The target is bacterial ribosomal RNA large subunit methyltransferase H. Its binding site is a largely hydrophobic surface of helices and loops, bordered by charged side chains.

Target sequence: MKISIIGVGKTKFDYLNSGIERFVKMIKPMAKIEFIILKEQSSKSNCVELESNMILKSIPKDFRSILLDVKGSRVSSHQFANIISKEKDNGKNICFITGGHLGVSENLKRNVDLKISISDMTFTHQMVRLLLIEQIYRGFSIINNLNYHK

Starting minibinder, 71 residues: SEARRRALARYRAASAFYERHGPGSEDEEFRLHSGQLVELRKRAAERGDDPTNAVYLDVFQRAVERWLESQ

Predicted structure:
Amino acid sequence: MKISIIGVGKTKFDYLNSGIERFVKMIKPMAKIEFIILKEQSSKSNCVELESNMILKSIPKDFRSILLDVKGSRVSSHQFANIISKEKDNGKNICFITGGHLGVSENLKRNVDLKISISDMTFTHQMVRLLLIEQIYRGFSIINNLNYHK
Amino acid sequence: SEARRRALARYRAASAFYERHGPGSEDEEFRLHSGQLVELRKRAAERGDDPTNAVYLDVFQRAVERWLESQ
């Protein structure tokens, strides 16, 4: 199973990159993780539209697209695991989308397959990457524990 | 161990400093991130999820070390 993660702007801090790398290593036996980090357009008046169009063009063909949005459907760790398990069982890959500092366009929201929220807290776009990769690890951990106890 | 107690004391002092004093200009994003890391670590510890808690603890310790180097 392949999981792509689209983000806008670099993860600037080495401590965040360290945590992300540790979670990616822990996921590696179960899935292939790919980050697609797009250039921030925050200096431009239409940056949200530009960034959202770049995101749409970057979604890998035939991947299930899932937007992380605080206004999306709130999911528990078990519900998140069920989303991953369903796509895995159907032979589908997943593309998670985190957006940029100012969010995403309404057009992007209409063109993704699913919109979810994995926390009640509002996180910076860099921190949301760390939270997302941790939740992906937890999702696979839940899936594997269910299989272990069969 | 004495080294573990010393590391924990540094962590607590830096965490308390960040909660009271607010960021400088370069530190605004860093302070926000360190506050969010404290919360994530707390949630992981409350769940008793040792692998996740270990990652968040290491990330927070690195964030504190970066802040101390900038003083």

Binder helix 2 lies against target F13, F123, T124, M127 and L131, while helix 3 runs past target Y15, R22, F23 and E134. No binder here has been made or tested; all structures and binding effects are predictions. Each mutant is built from, and compared with, the best design so far, called the parent.

## Mutant 1

Is the D58E/A63L mutant worth pursuing for binding? Yes, it is predicted to bind better, and it becomes the parent.

Both substitutions lie in helix 3. E58 keeps the salt bridge to target R22, and L63 offers target Y15 a larger hydrophobic surface than alanine does. Binder E29 and H33 gain hydrogen bonds to that tyrosine, while E29 leaves target K12 and Q126 and binder F30 leaves target F13. Closer engagement of the tyrosine may explain the gain, but neither substitution can be credited alone.

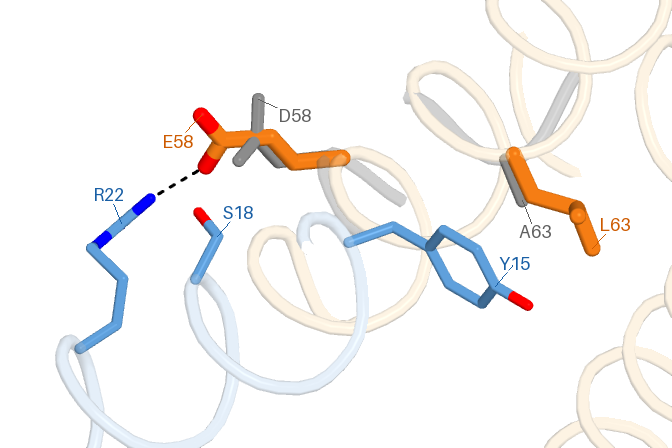
D58E and A63L, with old side chains in gray, new ones in orange, and target Y15, S18 and R22 in blue. Only one of the repeated predictions is pictured each time, with dashes for its possible hydrogen bonds; the text counts only contacts that most of the models share.

## Mutant 2

Does L68R hurt binding? No, it is predicted to help, and it is carried forward.

Neither side chain at this helix 3 position makes steady contact with the target. Elsewhere, binder R47 gains packing against target R138, as does binder T52 against target F23 and E134, while binder N53 loses a hydrogen bond to target Y148. Arginine may suit an exposed position better, but no direct contact explains the gain.

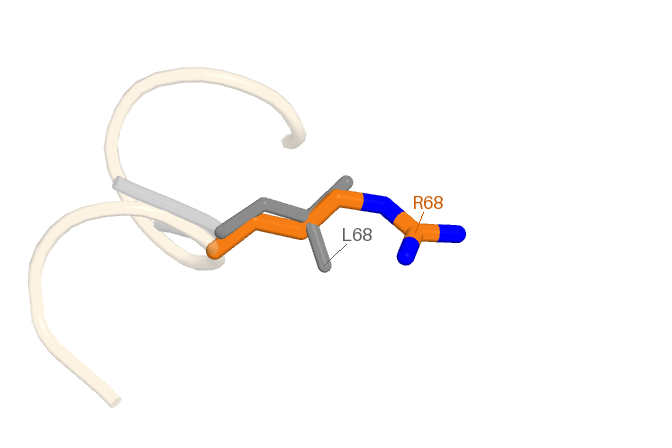
L68R, with no target residue near enough to draw.

## Mutant 3

Before Q36N/R47K/L63I goes on the order sheet, does it hurt binding? Yes, predicted binding suffers badly.

In helix 2, N36 keeps target F123 and M127 and adds M121. K47 loses arginine's packing against target R138 yet stays near its positive charge. In helix 3, I63 still meets target Y15. Binder L40 also loses target M127. Repulsion without compensating packing may contribute, although the three effects cannot be separated.

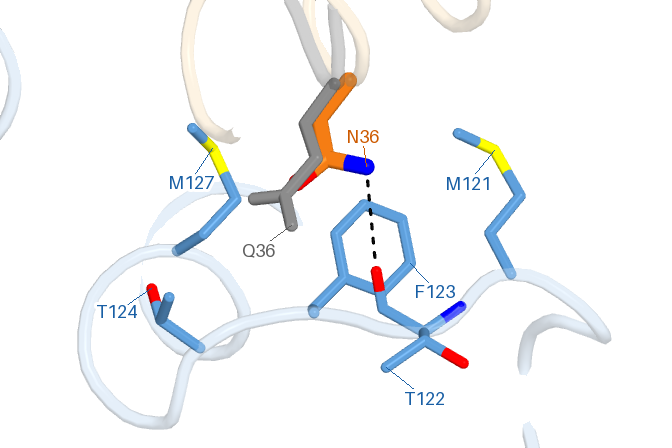
Q36N beside target M121, F123 and M127.

## Mutant 4

Is the D50R/T52D/R62Q mutant a stronger binder? No, it is modelled as much weaker.

Loop residue R50 reaches target H149 and K150, but helix 3 loses contacts. D52 gives up threonine's packing against target F23, E134 and Y137 and its hydrogen bond to target R138. Q62 keeps target Y15 but loses S18. A carboxylate is plausibly unwelcome beside target E134, though it is not tested alone.

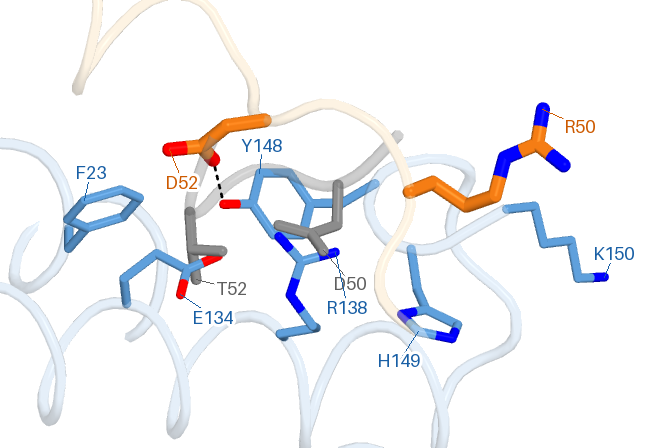
T52D and D50R, with the old binder overlaid on the new pose, near target F23, E134, R138, H149 and K150.

## Mutant 5

Is the H33N/A44I mutant worse at binding than the parent? Yes, it is predicted to be far worse.

In helix 2, H33 nestles among target F13, Y15 and M127, with hydrogen bonds to target Y15 and T124, whereas A44 only grazes target R138. Neither replacement holds a steady contact. The binder shifts, and its E29 loses both aromatic partners. Removing the well-connected histidine ring seems the likelier cause.

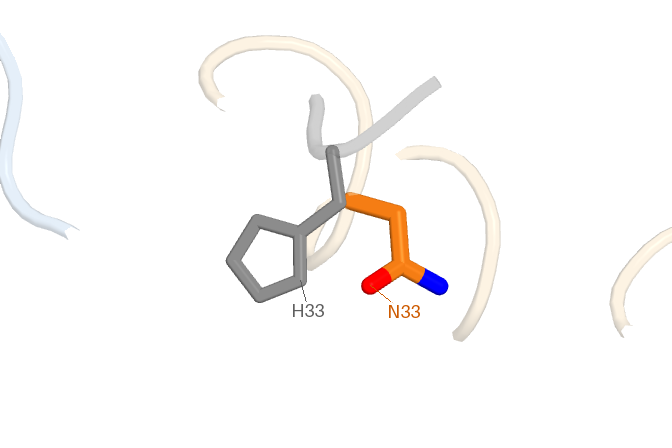
H33N, with the old binder overlaid on the new pose and no target residue near enough to draw.

## Mutant 6

Does L32F/R47F impair binding to the target? Yes, computed binding is severely impaired.

In helix 2, F32 reaches target F123 and M127, where leucine has no steady contact, and F47 loses target R138. Despite new salt bridges elsewhere, binder H33 loses target F13, T124 and M127. The ring at position 32 may displace that histidine, but losing R47 could matter too.

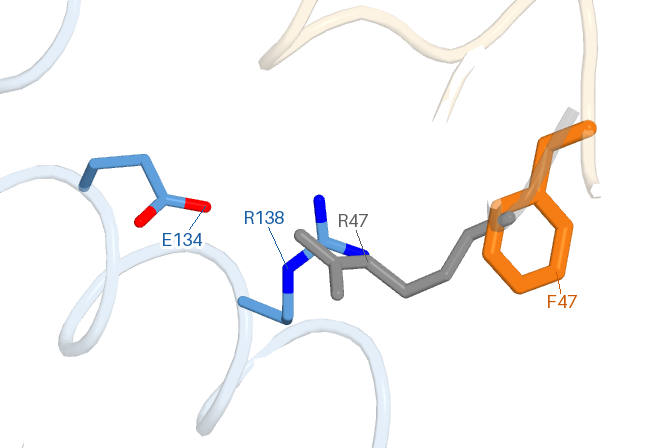
R47F near target E134 and R138.

## Mutant 7

Is V59A worth pursuing for binding? No, it is expected to bind worse.

Valine in helix 3 rests against target Y15, which the shorter alanine hardly reaches. Binder L40 also loses target M127 and L131, and binder T52 loses target Y137. Removing two methyl groups appears to loosen packing along both helices.

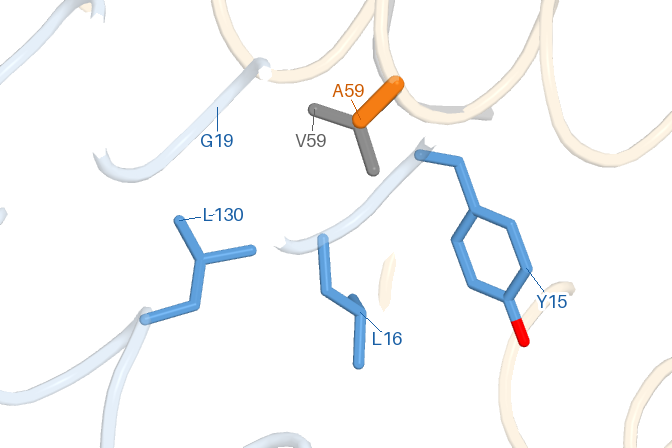
V59A among target Y15, L16, G19 and L130.

## Mutant 8

Does L32V/Q36R/L63A hurt binding? Yes, it greatly hurts predicted binding.

The mutant has no reliable bound arrangement, so its contacts cannot be read. In the parent, L32 has no steady partner, Q36 lies against target F123 and M127, and L63 meets target Y15. A long, charged arginine may fit poorly on that hydrophobic patch, while alanine offers the tyrosine less surface.

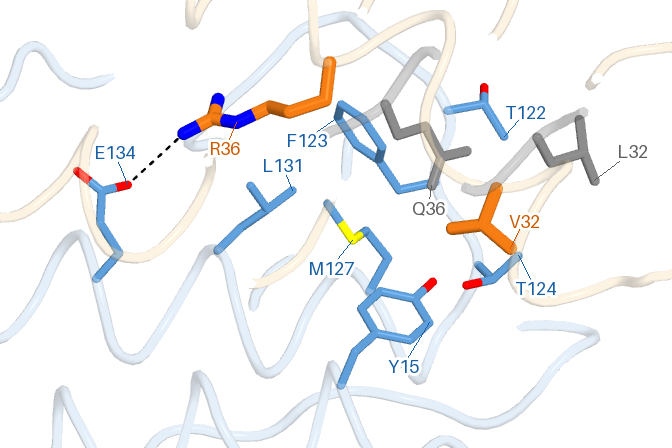
Q36R and L32V near target F123, T124 and M127.

## Mutant 9

Before ordering L37H/T52W, should we expect it to hurt binding? Yes, modelled binding falls sharply.

The parent's L37, in helix 2, touches target M127, and its T52 fits among target F23, E134 and Y137. Histidine adds polarity to a hydrophobic contact, and tryptophan is probably too bulky. The mutant cannot be placed with confidence, so both explanations are tentative.

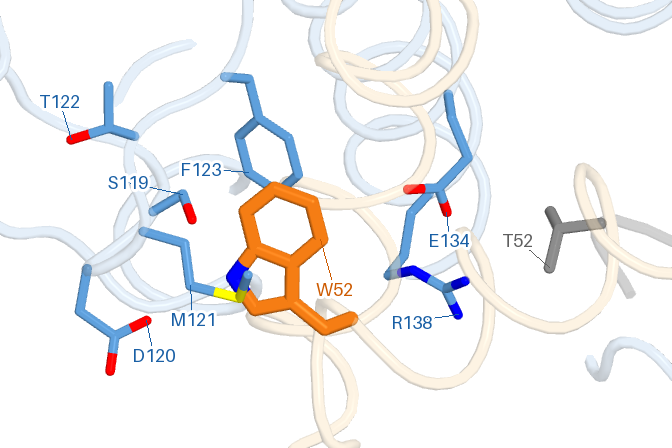
T52W, overlaid on the earlier design's pose, with target M121, F123, E134 and R138.

## Mutant 10

Is the A44E/E58A mutant a stronger binder? No, it is predicted to be weaker.

E44 in helix 2 gains a salt bridge to target R138, while A58 in helix 3 gives up the one to target R22. Binder L40 also loses target M127. The new bridge apparently fails to make up for these losses.

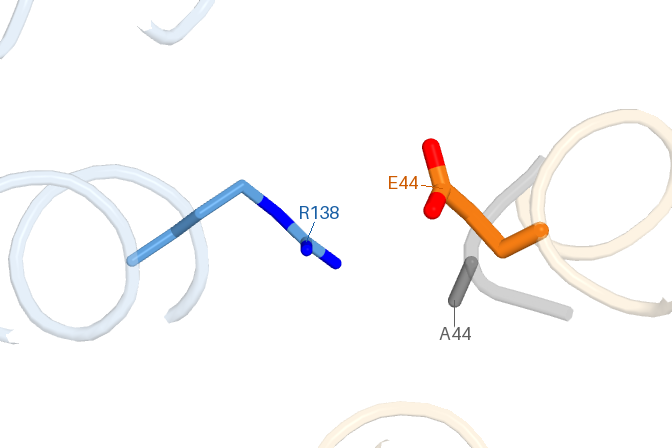
A44E beside target R138.

## Mutant 11

Does the Q36L/R43I/Y56R mutant bind worse than the parent? Yes, it is computed to bind much worse.

No dependable pose emerges. In the parent, Q36 contacts target F123 and M127, R43 forms a salt bridge with target D120, and Y56 in helix 3 sits against target F23, L130 and E134. Burying a charge in place of that aromatic ring may be costly, but any of the three substitutions could contribute.

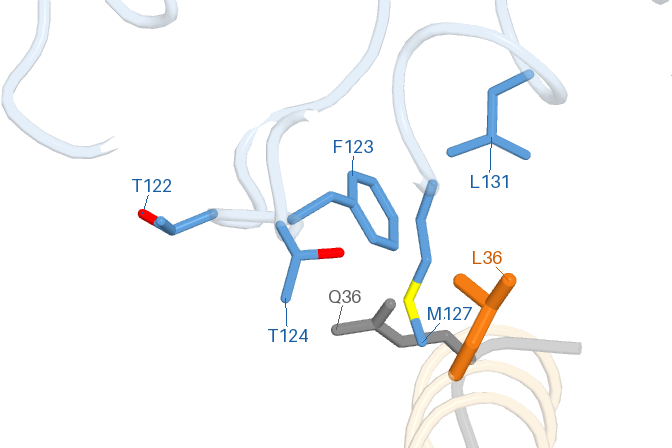
Q36L near target F123, T124 and M127.

## Mutant 12

Does V55L impair binding? Yes, predicted binding is impaired.

V55 in helix 3 fits against target G19, R22 and F23. Leucine keeps the last two but loses the glycine, and binder L40 and T52 lose target L131 and Y137, respectively. Glycine lets a neighbouring helix approach closely, so compact valine probably matches this surface better.

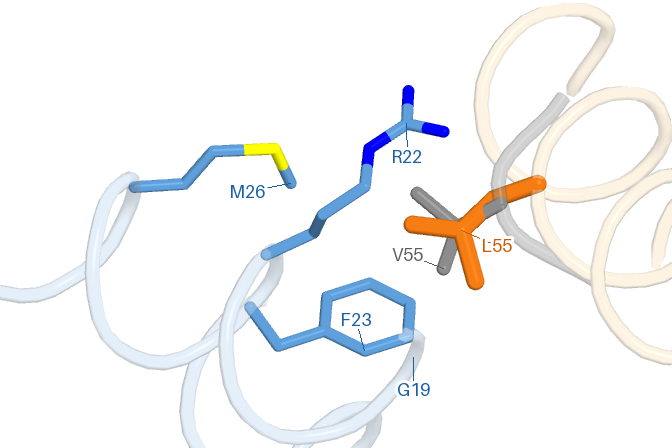
V55L among target G19, R22, F23 and M26.

## Mutant 13

Is E29S worth pursuing for binding? No, it is predicted to bind far worse.

E29 in helix 2 lies along target F13 and Y15 and hydrogen-bonds to the tyrosine. Serine is probably too short to do both jobs. The mutant's placement is uncertain, but this lone substitution points to the glutamate as an anchor.

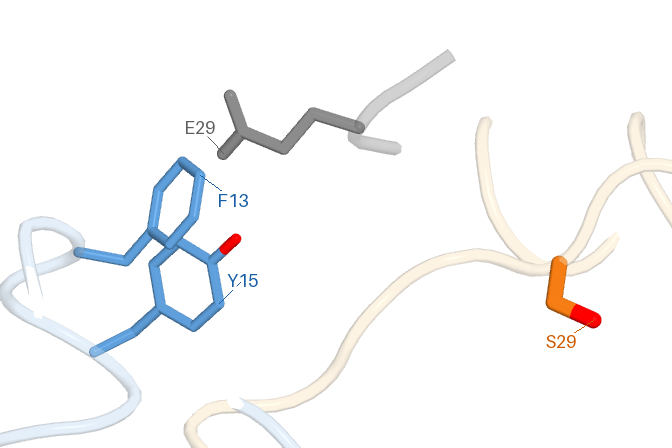
E29S, overlaid on the earlier design's pose, beside target F13 and Y15.

## Mutant 14

Does R10N/K42R/T52A hurt binding? No, it is predicted to help, and this mutant becomes the parent.

Positions 10, in helix 1, and 42, in helix 2, have no steady target contact before or after. A52 keeps target F23 and E134 but drops Y137 and R138. Binder Q36 gains a hydrogen bond to the backbone of target T124, and binder D50 a salt bridge to target R138, while binder Y56 loses its hydrogen bond to target E134. The smaller alanine may let the interface resettle, though its effect is not isolated.

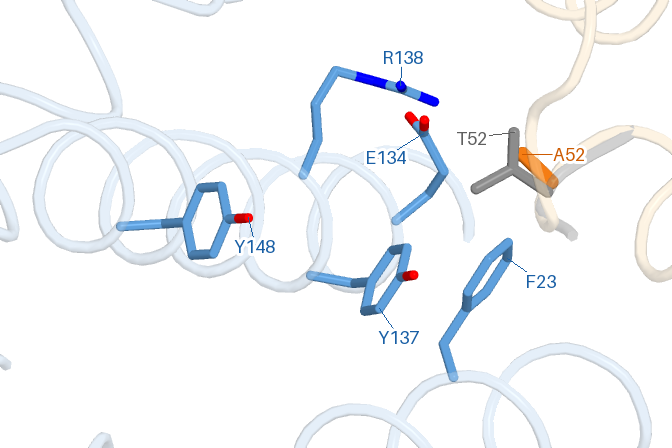
T52A among target F23, E134, Y137 and R138.

## Mutant 15

Before R43K/V55L joins the order sheet, does it hurt binding? Yes, computed binding suffers greatly.

K43 in helix 2 loses arginine's hydrogen bond to target S119, and L55 again loses target G19. Binder R47 stops packing against target R138, and binder P51 leaves target M26 and Y137. V55L alone is unfavorable in the previous parent, so it probably contributes, and R43K may add to the cost.

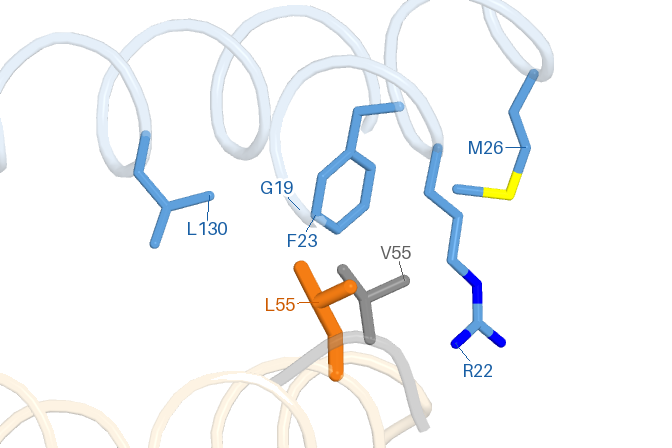
V55L near target G19, R22, F23, M26 and L130.

## Mutant 16

Is the R4E/L57A mutant a stronger binder? No, it is predicted to bind about as well, and the parent stays.

Neither position 4 in helix 1 nor position 57 in helix 3 steadily touches the target, before or after, which fits the neutral result.

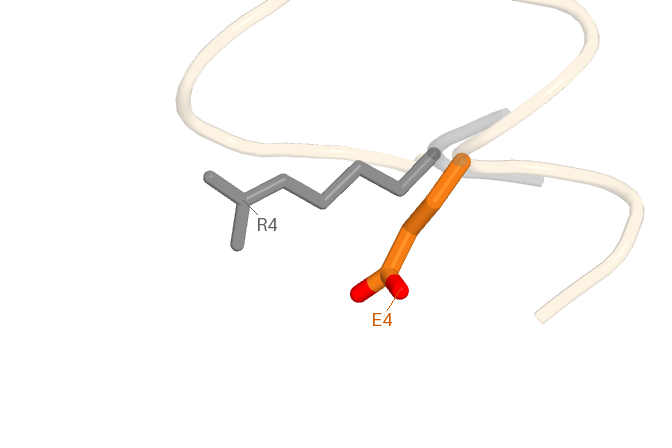
R4E, with no target residue near enough to draw.

## What the target wants

The best design carries R10N, K42R, T52A, D58E, A63L and L68R. It is predicted to bind far better than the start, with a confidently modelled interface.

Final sequence: SEARRRALANYRAASAFYERHGPGSEDEEFRLHSGQLVELRRRAAERGDDPANAVYLEVFQRLVERWRESQ

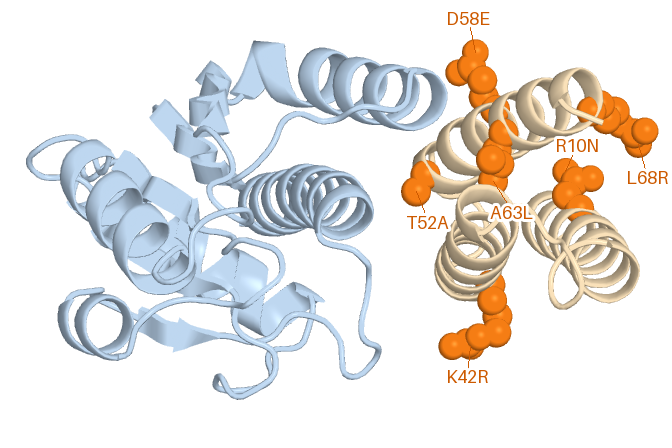
The final complex, with the target pale blue, the binder pale orange and side chains that differ from the start as orange spheres.

The predictions favor a binder that surrounds target Y15, with hydrogen bonds from binder E29 and H33 and packing from binder V59, L63, R62 and R66. Binder Q36, L37 and L40 cover the hydrophobic patch of target F123, M127 and L131. Around target G19 and F23, the favored binder side chains are a small neutral one at 52, valine at 55 and an aromatic ring at 56. At the rim, binder E58, R47 and D50 pair with target R22, E134 and R138, respectively.

Single substitutions give the clearest predicted warnings: avoid shortening binder E29 or V59, or enlarging V55. Combined substitutions argue less firmly against charge or bulk at binder position 52, and against replacing binder H33, Q36, R43, R47 or Y56 or removing the acid at 58.